Fitting a minibinder to an acyl carrier protein

How do you hold on to a surface where negative charges sit right beside oily side chains? A binder has to cover the hydrophobic parts without stranding the carboxylates, which give up water reluctantly. That is the problem posed by this site on an acyl carrier protein from Thermotogota.

Target sequence: MRDLEIYEIVKGIIVKRMGVSASTVLPQSSLTEDIGADSLELVDLMMDLEEILGIRIENSELSDVETVRDVVNLIESKRRVSV

Starting binder, 66 residues with two helices facing the site: PPANMTPAERRAARRKRRKILTKLLRMVNAGLAKLRGRSSRRARIYRRRLQDFRAYFIQALAELPQ

This is the structural model for those sequences.
């Protein structure tokens, strides 16, 4: 799955779960500051991503995620190591 | 990771990580407060996940050098 496809999947889930317009979901958008997700919404997002993409997000990895691009990069790194 | 990070750069990176972990811990605690008294299956799943995050963030803060 290419980077653009992962980005669009992540964006779609954010729009659905957080009820924000697609225009506010940019690669540089902060999940907490720009999009305004609370911790319950972040758990929802994380669980959706784990299920849809067949990945597991570790607790240590979440502390490195601030923006939409960080989410995409995390997913890319996990899919590269799953064969 | 940068092989040539100076001591000052390492201290700044530690301060930044402490701020991030502290923010995340506050958010997790706020989420757990919102779940107080809720007993649905979804609420139990969220509580468990947030409690796991809280435990990690507390431990990570404790292990971070001054």
């Amino acid at each position: 799955m290419r980077d653009l496809e992962i980005y669009e999947i992540v964006k779609g889930i954010i729009v659905k779960r957080m009820g924000v317009s697609a225009s506010t979901v940019l690669p540089q958008s902060s999940l907490t500051e720009d999009i305004g997700a609370d911790s319950l919404e972040l758990v929802d997002l994380m669980m959706d991503l784990e299920e849809i993409l067949g990945i597991r997000i570790e607790n240590s990895e979440l502390s490195d995620v601030e923006t939409v691009r960080d989410v995409v990069n995390l997913i890319e790194s996990k899919r590269r190591v799953s064969v | 990771p940068p092989a040539n990070m100076t001591p000052a750069e390492r201290r700044a990176a530690r301060r930044k990580r402490r701020k991030i972990l502290t923010k995340l811990l506050r958010m997790v605690n706020a989420g757990l407060a919102k779940l107080r008294g809720r007993s649905s299956r979804r609420a139990r799943i969220y509580r468990r996940r947030l409690q796991d995050f809280r435990a990690y963030f507390i431990q990570a803060l404790a292990e971070l050098p001054q």

Nothing here is measured in a lab: the structures are computed, and every effect is judged from how a predictive model rates the interface. Each variant is built on and compared with the baseline, the best design so far. Substitutions are always in the binder.

Variant 1. Methionine goes in place of Ile20, isoleucine in place of Leu24, and methionine in place of Leu35. Ile20 grazes target Ser63, Leu24 rests against it, and Leu35 meets target Leu40. The predicted grip is looser than before. No reliable bound structure emerges, and the blame cannot be divided.

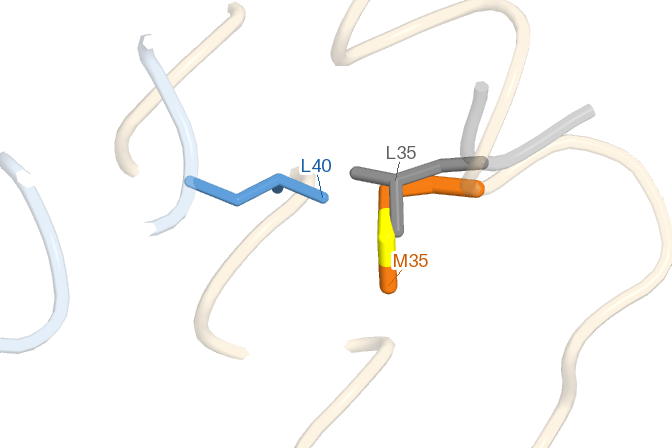
Methionine in place of Leu35 near target Leu40, with the old side chain gray, the new one orange and target residues blue. Throughout, dashed lines are the polar contacts of just the one model drawn; the text counts only contacts that most of the models share.

Variant 2. Glycine in place of Leu35 removes the first-helix side chain lying against target Leu40. The computed outcome for engagement is a large loss. The model cannot place this binder confidently, but glycine probably costs both hydrophobic contact and helix stability.

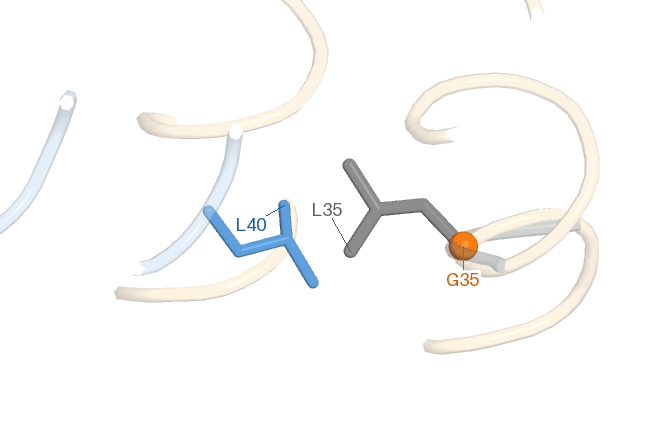
Glycine in place of Leu35 near target Leu40, overlaid on the earlier design's pose.

Variant 3. Phenylalanine goes in place of Ile45, which touches target Met47 from the second helix. The predicted effect on binding is a reduction. The pose is uncertain; perhaps the rigid ring is too bulky here.

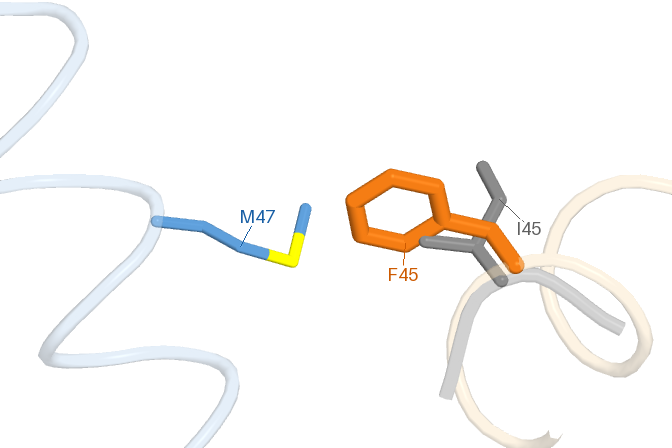
Phenylalanine in place of Ile45, beside target Met47.

Variant 4. Isoleucine goes in place of Asp52, a second-helix residue just brushing target Asn59. The modelled grip loosens. Without a dependable pose we can only guess that a branched, oily group suits this polar neighbor poorly.

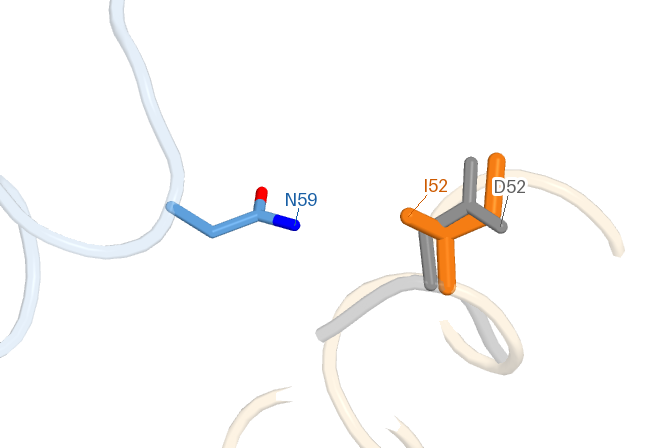
Isoleucine in place of Asp52, beside target Asn59.

Variant 5. This one has alanine in place of Leu24, phenylalanine in place of Val28, and isoleucine in place of Phe57. Leu24 leans on target Ser63, while Val28 and Phe57 only skim target Ser39 and Ser63, respectively. The expected outcome for engagement is a loss. No trustworthy contacts are available to explain it.

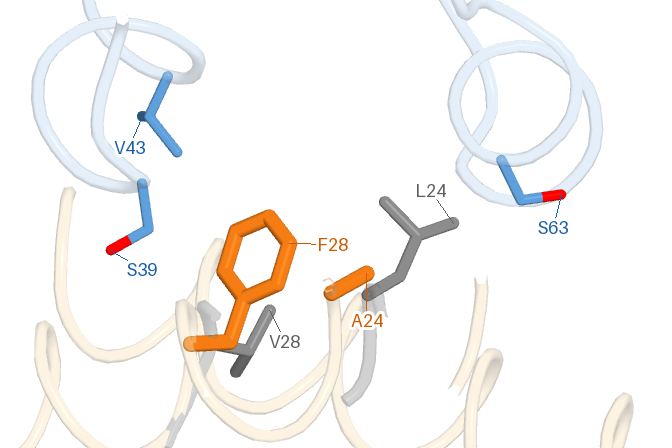
Phenylalanine in place of Val28 and alanine in place of Leu24, with target Ser39, Val43 and Ser63.

Variant 6. Arginine goes in place of Leu21, a first-helix residue in faint contact with target Ser63. Predicted binding is reduced, and the binder's position is unresolved. Positive charge alone is evidently not enough, even on an acidic target.

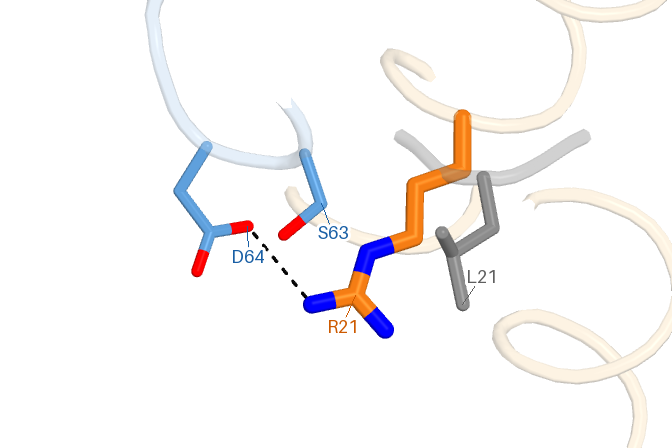
Arginine in place of Leu21, with target Ser63 and Asp64.

Variant 7. Leucine goes in place of Arg49, which lies along target Val43 and Met46, forms a salt bridge with Glu50, and hydrogen-bonds to the Ile57 backbone. The predicted grip is far looser. The pose is unreliable, but leucine can plausibly imitate only arginine's oily stem, leaving the charged tip's partners unserved.

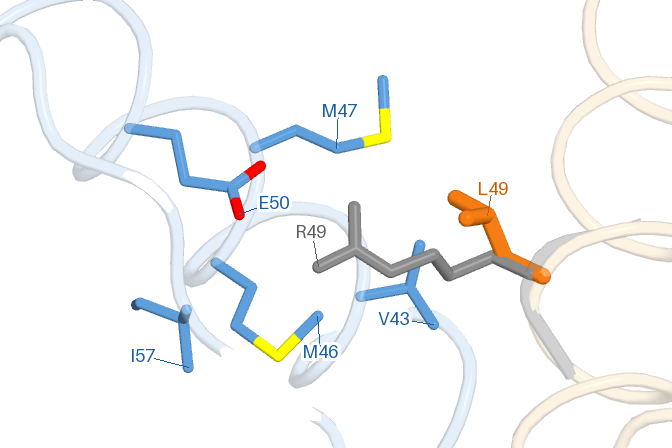
Leucine in place of Arg49, with target Val43, Met46, Met47, Glu50 and Ile57.

Variant 8. Here we have asparagine in place of Val28, histidine in place of Lys34, and glutamine in place of Tyr46. Val28 grazes target Ser39, and Lys34 pairs with target Asp38 while touching Leu40. Tyr46 covers target Leu40, Val43, Asp44 and Met47, hydrogen-bonding to the aspartate. The computed outcome is a loss of engagement. No clear pose results, and any of the three could be responsible.

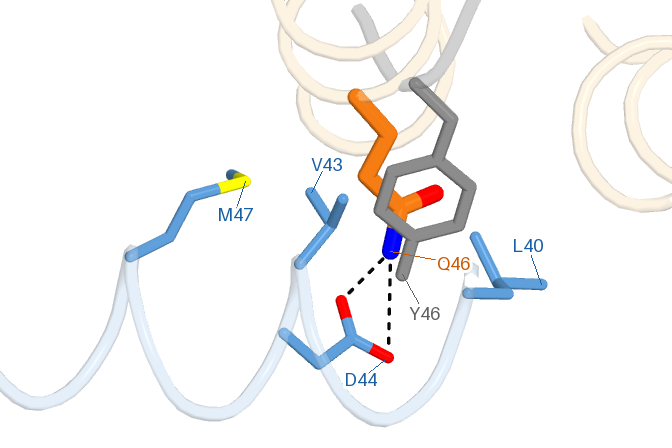
Glutamine in place of Tyr46, with target Leu40, Val43, Asp44 and Met47.

Variant 9. Asparagine goes in place of Phe53, whose ring nestles against target Met46, Asn59 and Leu62. The expected effect on binding is a reduction. The arrangement is uncertain, though asparagine may be too short to reach those neighbors.

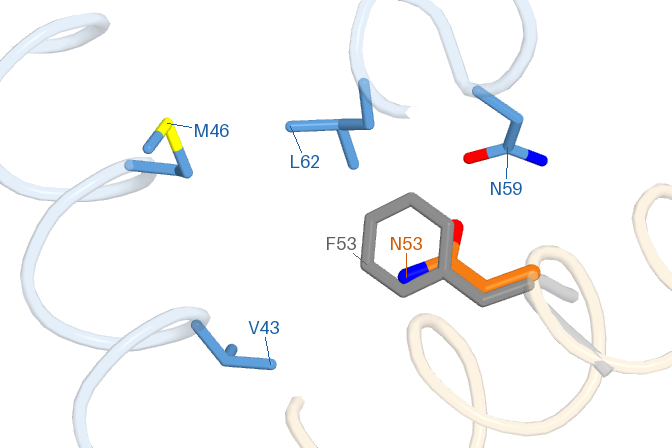
Asparagine in place of Phe53, with target Val43, Met46, Asn59 and Leu62.

Variant 10. The first helix takes alanine in place of Gly31, leucine in place of Lys34, and lysine in place of Leu35. Gly31 skims target Ser39 and Leu40; the other two both touch Leu40, and Lys34 also pairs with target Asp38. The modelled grip is much looser, with no settled pose. Moving the charge from an aspartate partner to a hydrophobic one is a plausible cause, though no substitution is isolated.

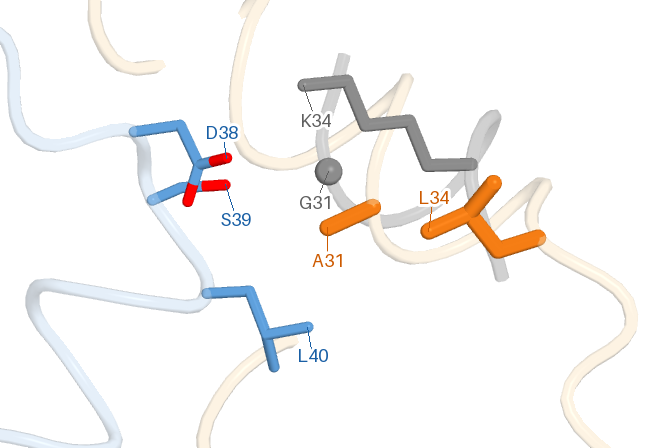
Leucine in place of Lys34 and alanine in place of Gly31, with target Asp38, Ser39 and Leu40.

Variant 11. Valine goes in place of Ile45, phenylalanine in place of Asp52, and tyrosine in place of Phe53. On the target, Ile45 meets Met47, Asp52 brushes Asn59, and Phe53 contacts Met46, Asn59 and Leu62. Engagement is predicted to suffer. The model offers no firm structure to show why, and the starting design remains the baseline.

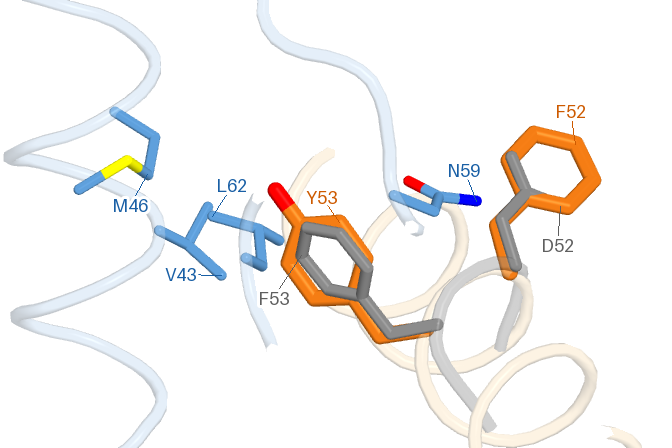
Tyrosine in place of Phe53 and phenylalanine in place of Asp52, with target Val43, Met46, Asn59 and Leu62.

Variant 12. Glycine goes in place of Asp52, removing the side chain that grazes target Asn59. The predicted effect on binding is an improvement. The Gly52 backbone hydrogen-bonds to Asn59, although binder Tyr46 loses touch with target Met47. Since isoleucine also removes the charge and fares worse, the likely benefit is room for a closer approach. This becomes the baseline.

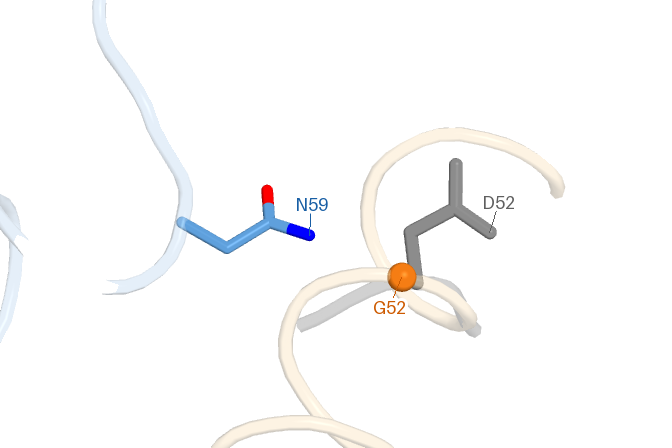
Glycine in place of Asp52, beside target Asn59.

Variant 13. Methionine goes in place of the binder's Arg17, which hydrogen-bonds to target Ser63 and forms a salt bridge with Asp64. The computed grip is looser than the baseline's. Methionine only grazes Ser63, suggesting that length cannot stand in for charge and hydrogen bonding.

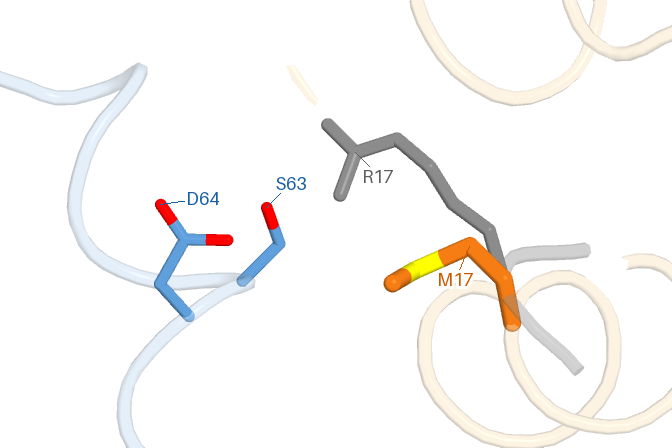
Methionine in place of binder Arg17, with target Ser63 and Asp64.

Variant 14. This combines arginine in place of Ile20, glutamine in place of Tyr46, and glutamine in place of Phe53. On the target, Ile20 skims Ser63 and Glu66; Tyr46 covers Leu40, Val43 and Asp44, hydrogen-bonding to the last; and Phe53 meets Met46, Asn59 and Leu62. The predicted outcome for engagement is an improvement. Arg20 lies against target Glu66, forms a salt bridge with it, and hydrogen-bonds to the backbone of Ser63 and Val65. Gln46 keeps just the Asp44 bond, and Gln53 just the Leu62 contact. Binder Phe57 settles onto target Ser63, while Arg49 loses its bond to target Ile57. New polar contacts may outweigh lost packing, but the credit belongs to the set, which is carried forward whole.

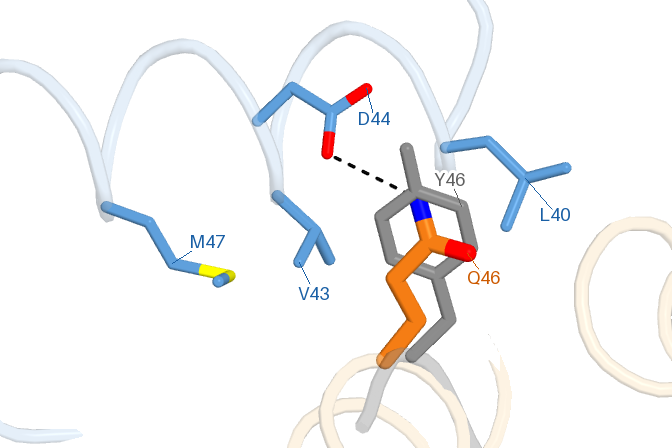
Glutamine in place of Tyr46, with target Leu40, Val43, Asp44 and Met47.

Variant 15. Proline goes in place of Gly31, serine in place of Gln46, and glutamate in place of Gly52. Gly31 brushes target Ser39 and Leu40, Gln46 bonds to target Asp44, and Gly52 to target Asn59. The modelled effect on binding is a large reduction. Pro31 presses against target Asp38, Ser39 and Leu40, binder Leu50 reaches Ser39, and Ser46 keeps the Asp44 bond. But Glu52 loses the Asn59 bond, and the binder's Arg17 and Lys23 lose their hydrogen bonds to target Ser63 and Thr32, while Met27 leaves Asp38. Proline may distort the first helix, and glutamate may crowd Asn59; their effects cannot be separated.

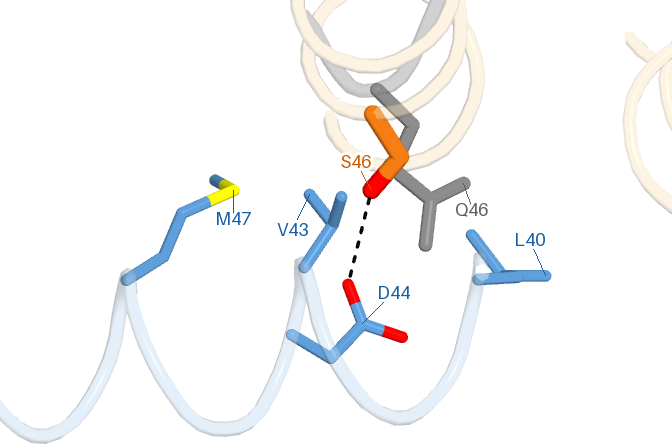
Serine in place of Gln46, with target Leu40, Val43, Asp44 and Met47.

Variant 16. Isoleucine goes in place of Arg14, a first-helix residue with no lasting target contact. The predicted grip is about the same. Isoleucine makes no steady contact either, which probably explains the indifference, and the baseline stays.

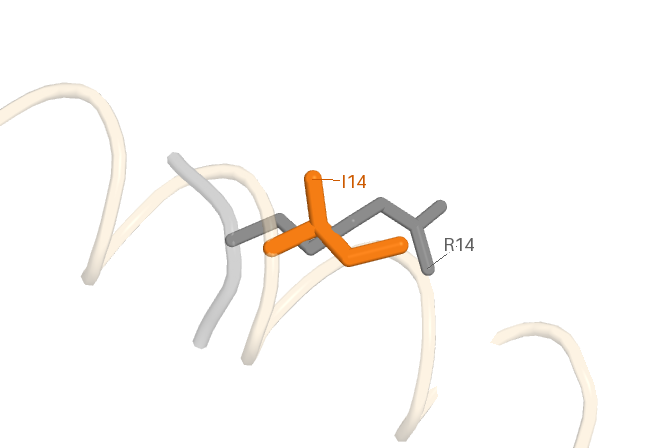
Isoleucine in place of Arg14, with no target residue close enough to draw.

Variant 17. Histidine goes in place of Arg42 on the second helix, which forms a salt bridge with target Asp44 but sits near the target's own Arg17. The computed outcome for engagement is an improvement. His42 hydrogen-bonds to Asp44 and, being mostly neutral, probably relieves the repulsion. The substitution is kept.

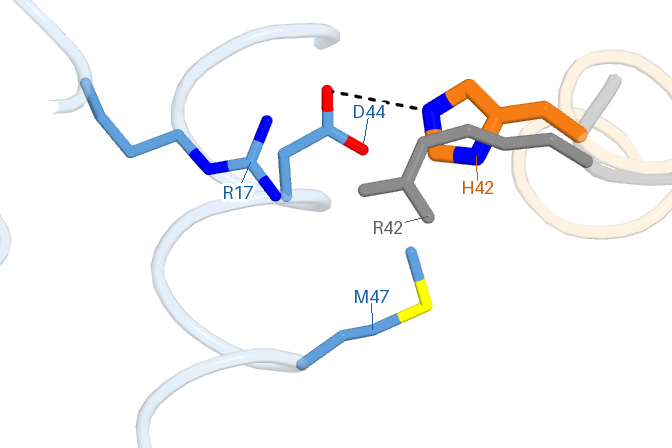
Histidine in place of Arg42, with target Arg17, Asp44 and Met47.

That last variant is the best overall, carrying Arg20, His42, Gln46, Gly52 and Gln53. Its modelled interface is confident, and it is predicted to bind far better than the starting design.

Final binder: PPANMTPAERRAARRKRRKRLTKLLRMVNAGLAKLRGRSSRHARIQRRRLQGQRAYFIQALAELPQ

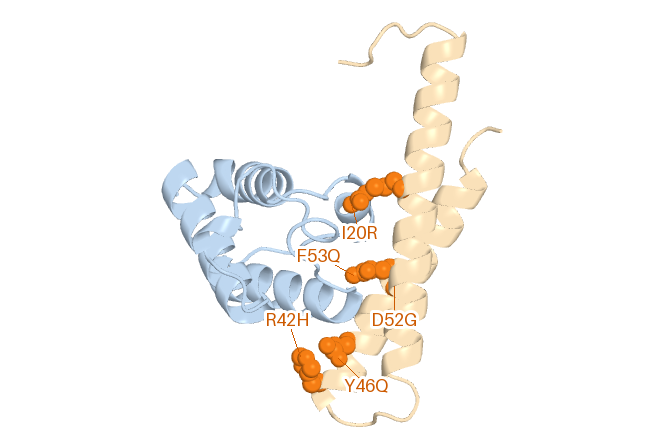
The final complex, with the target pale blue, the binder pale orange, and side chains that differ from the start as orange spheres.

So what does this target want? The predictions favor positive charges with specific partners: binder Arg17 for target Asp64, and Arg49 for target Glu50, with its stem over Val43 and Met47. Arg20 with target Glu66, Lys23 with Glu33, and Lys34 with Asp38 fit the pattern, though none is tested alone. Target Asp44, with a positive neighbor, appears to suit neutral hydrogen bonders such as His42 and Gln46.

The modelled hydrophobic contacts rest on aliphatic side chains: binder Leu35 on target Leu40, Ile45 on Met47, and Leu50 on Val43. Glycine is favored at binder position 52, where the backbone meets target Asn59. Position 53 seems to need reach toward target Leu62, but not necessarily a ring.

The predictions argue against stripping the charge from binder positions 17 or 49, emptying position 35, adding bulk at 45 or 52, and placing arginine at 21 or 42.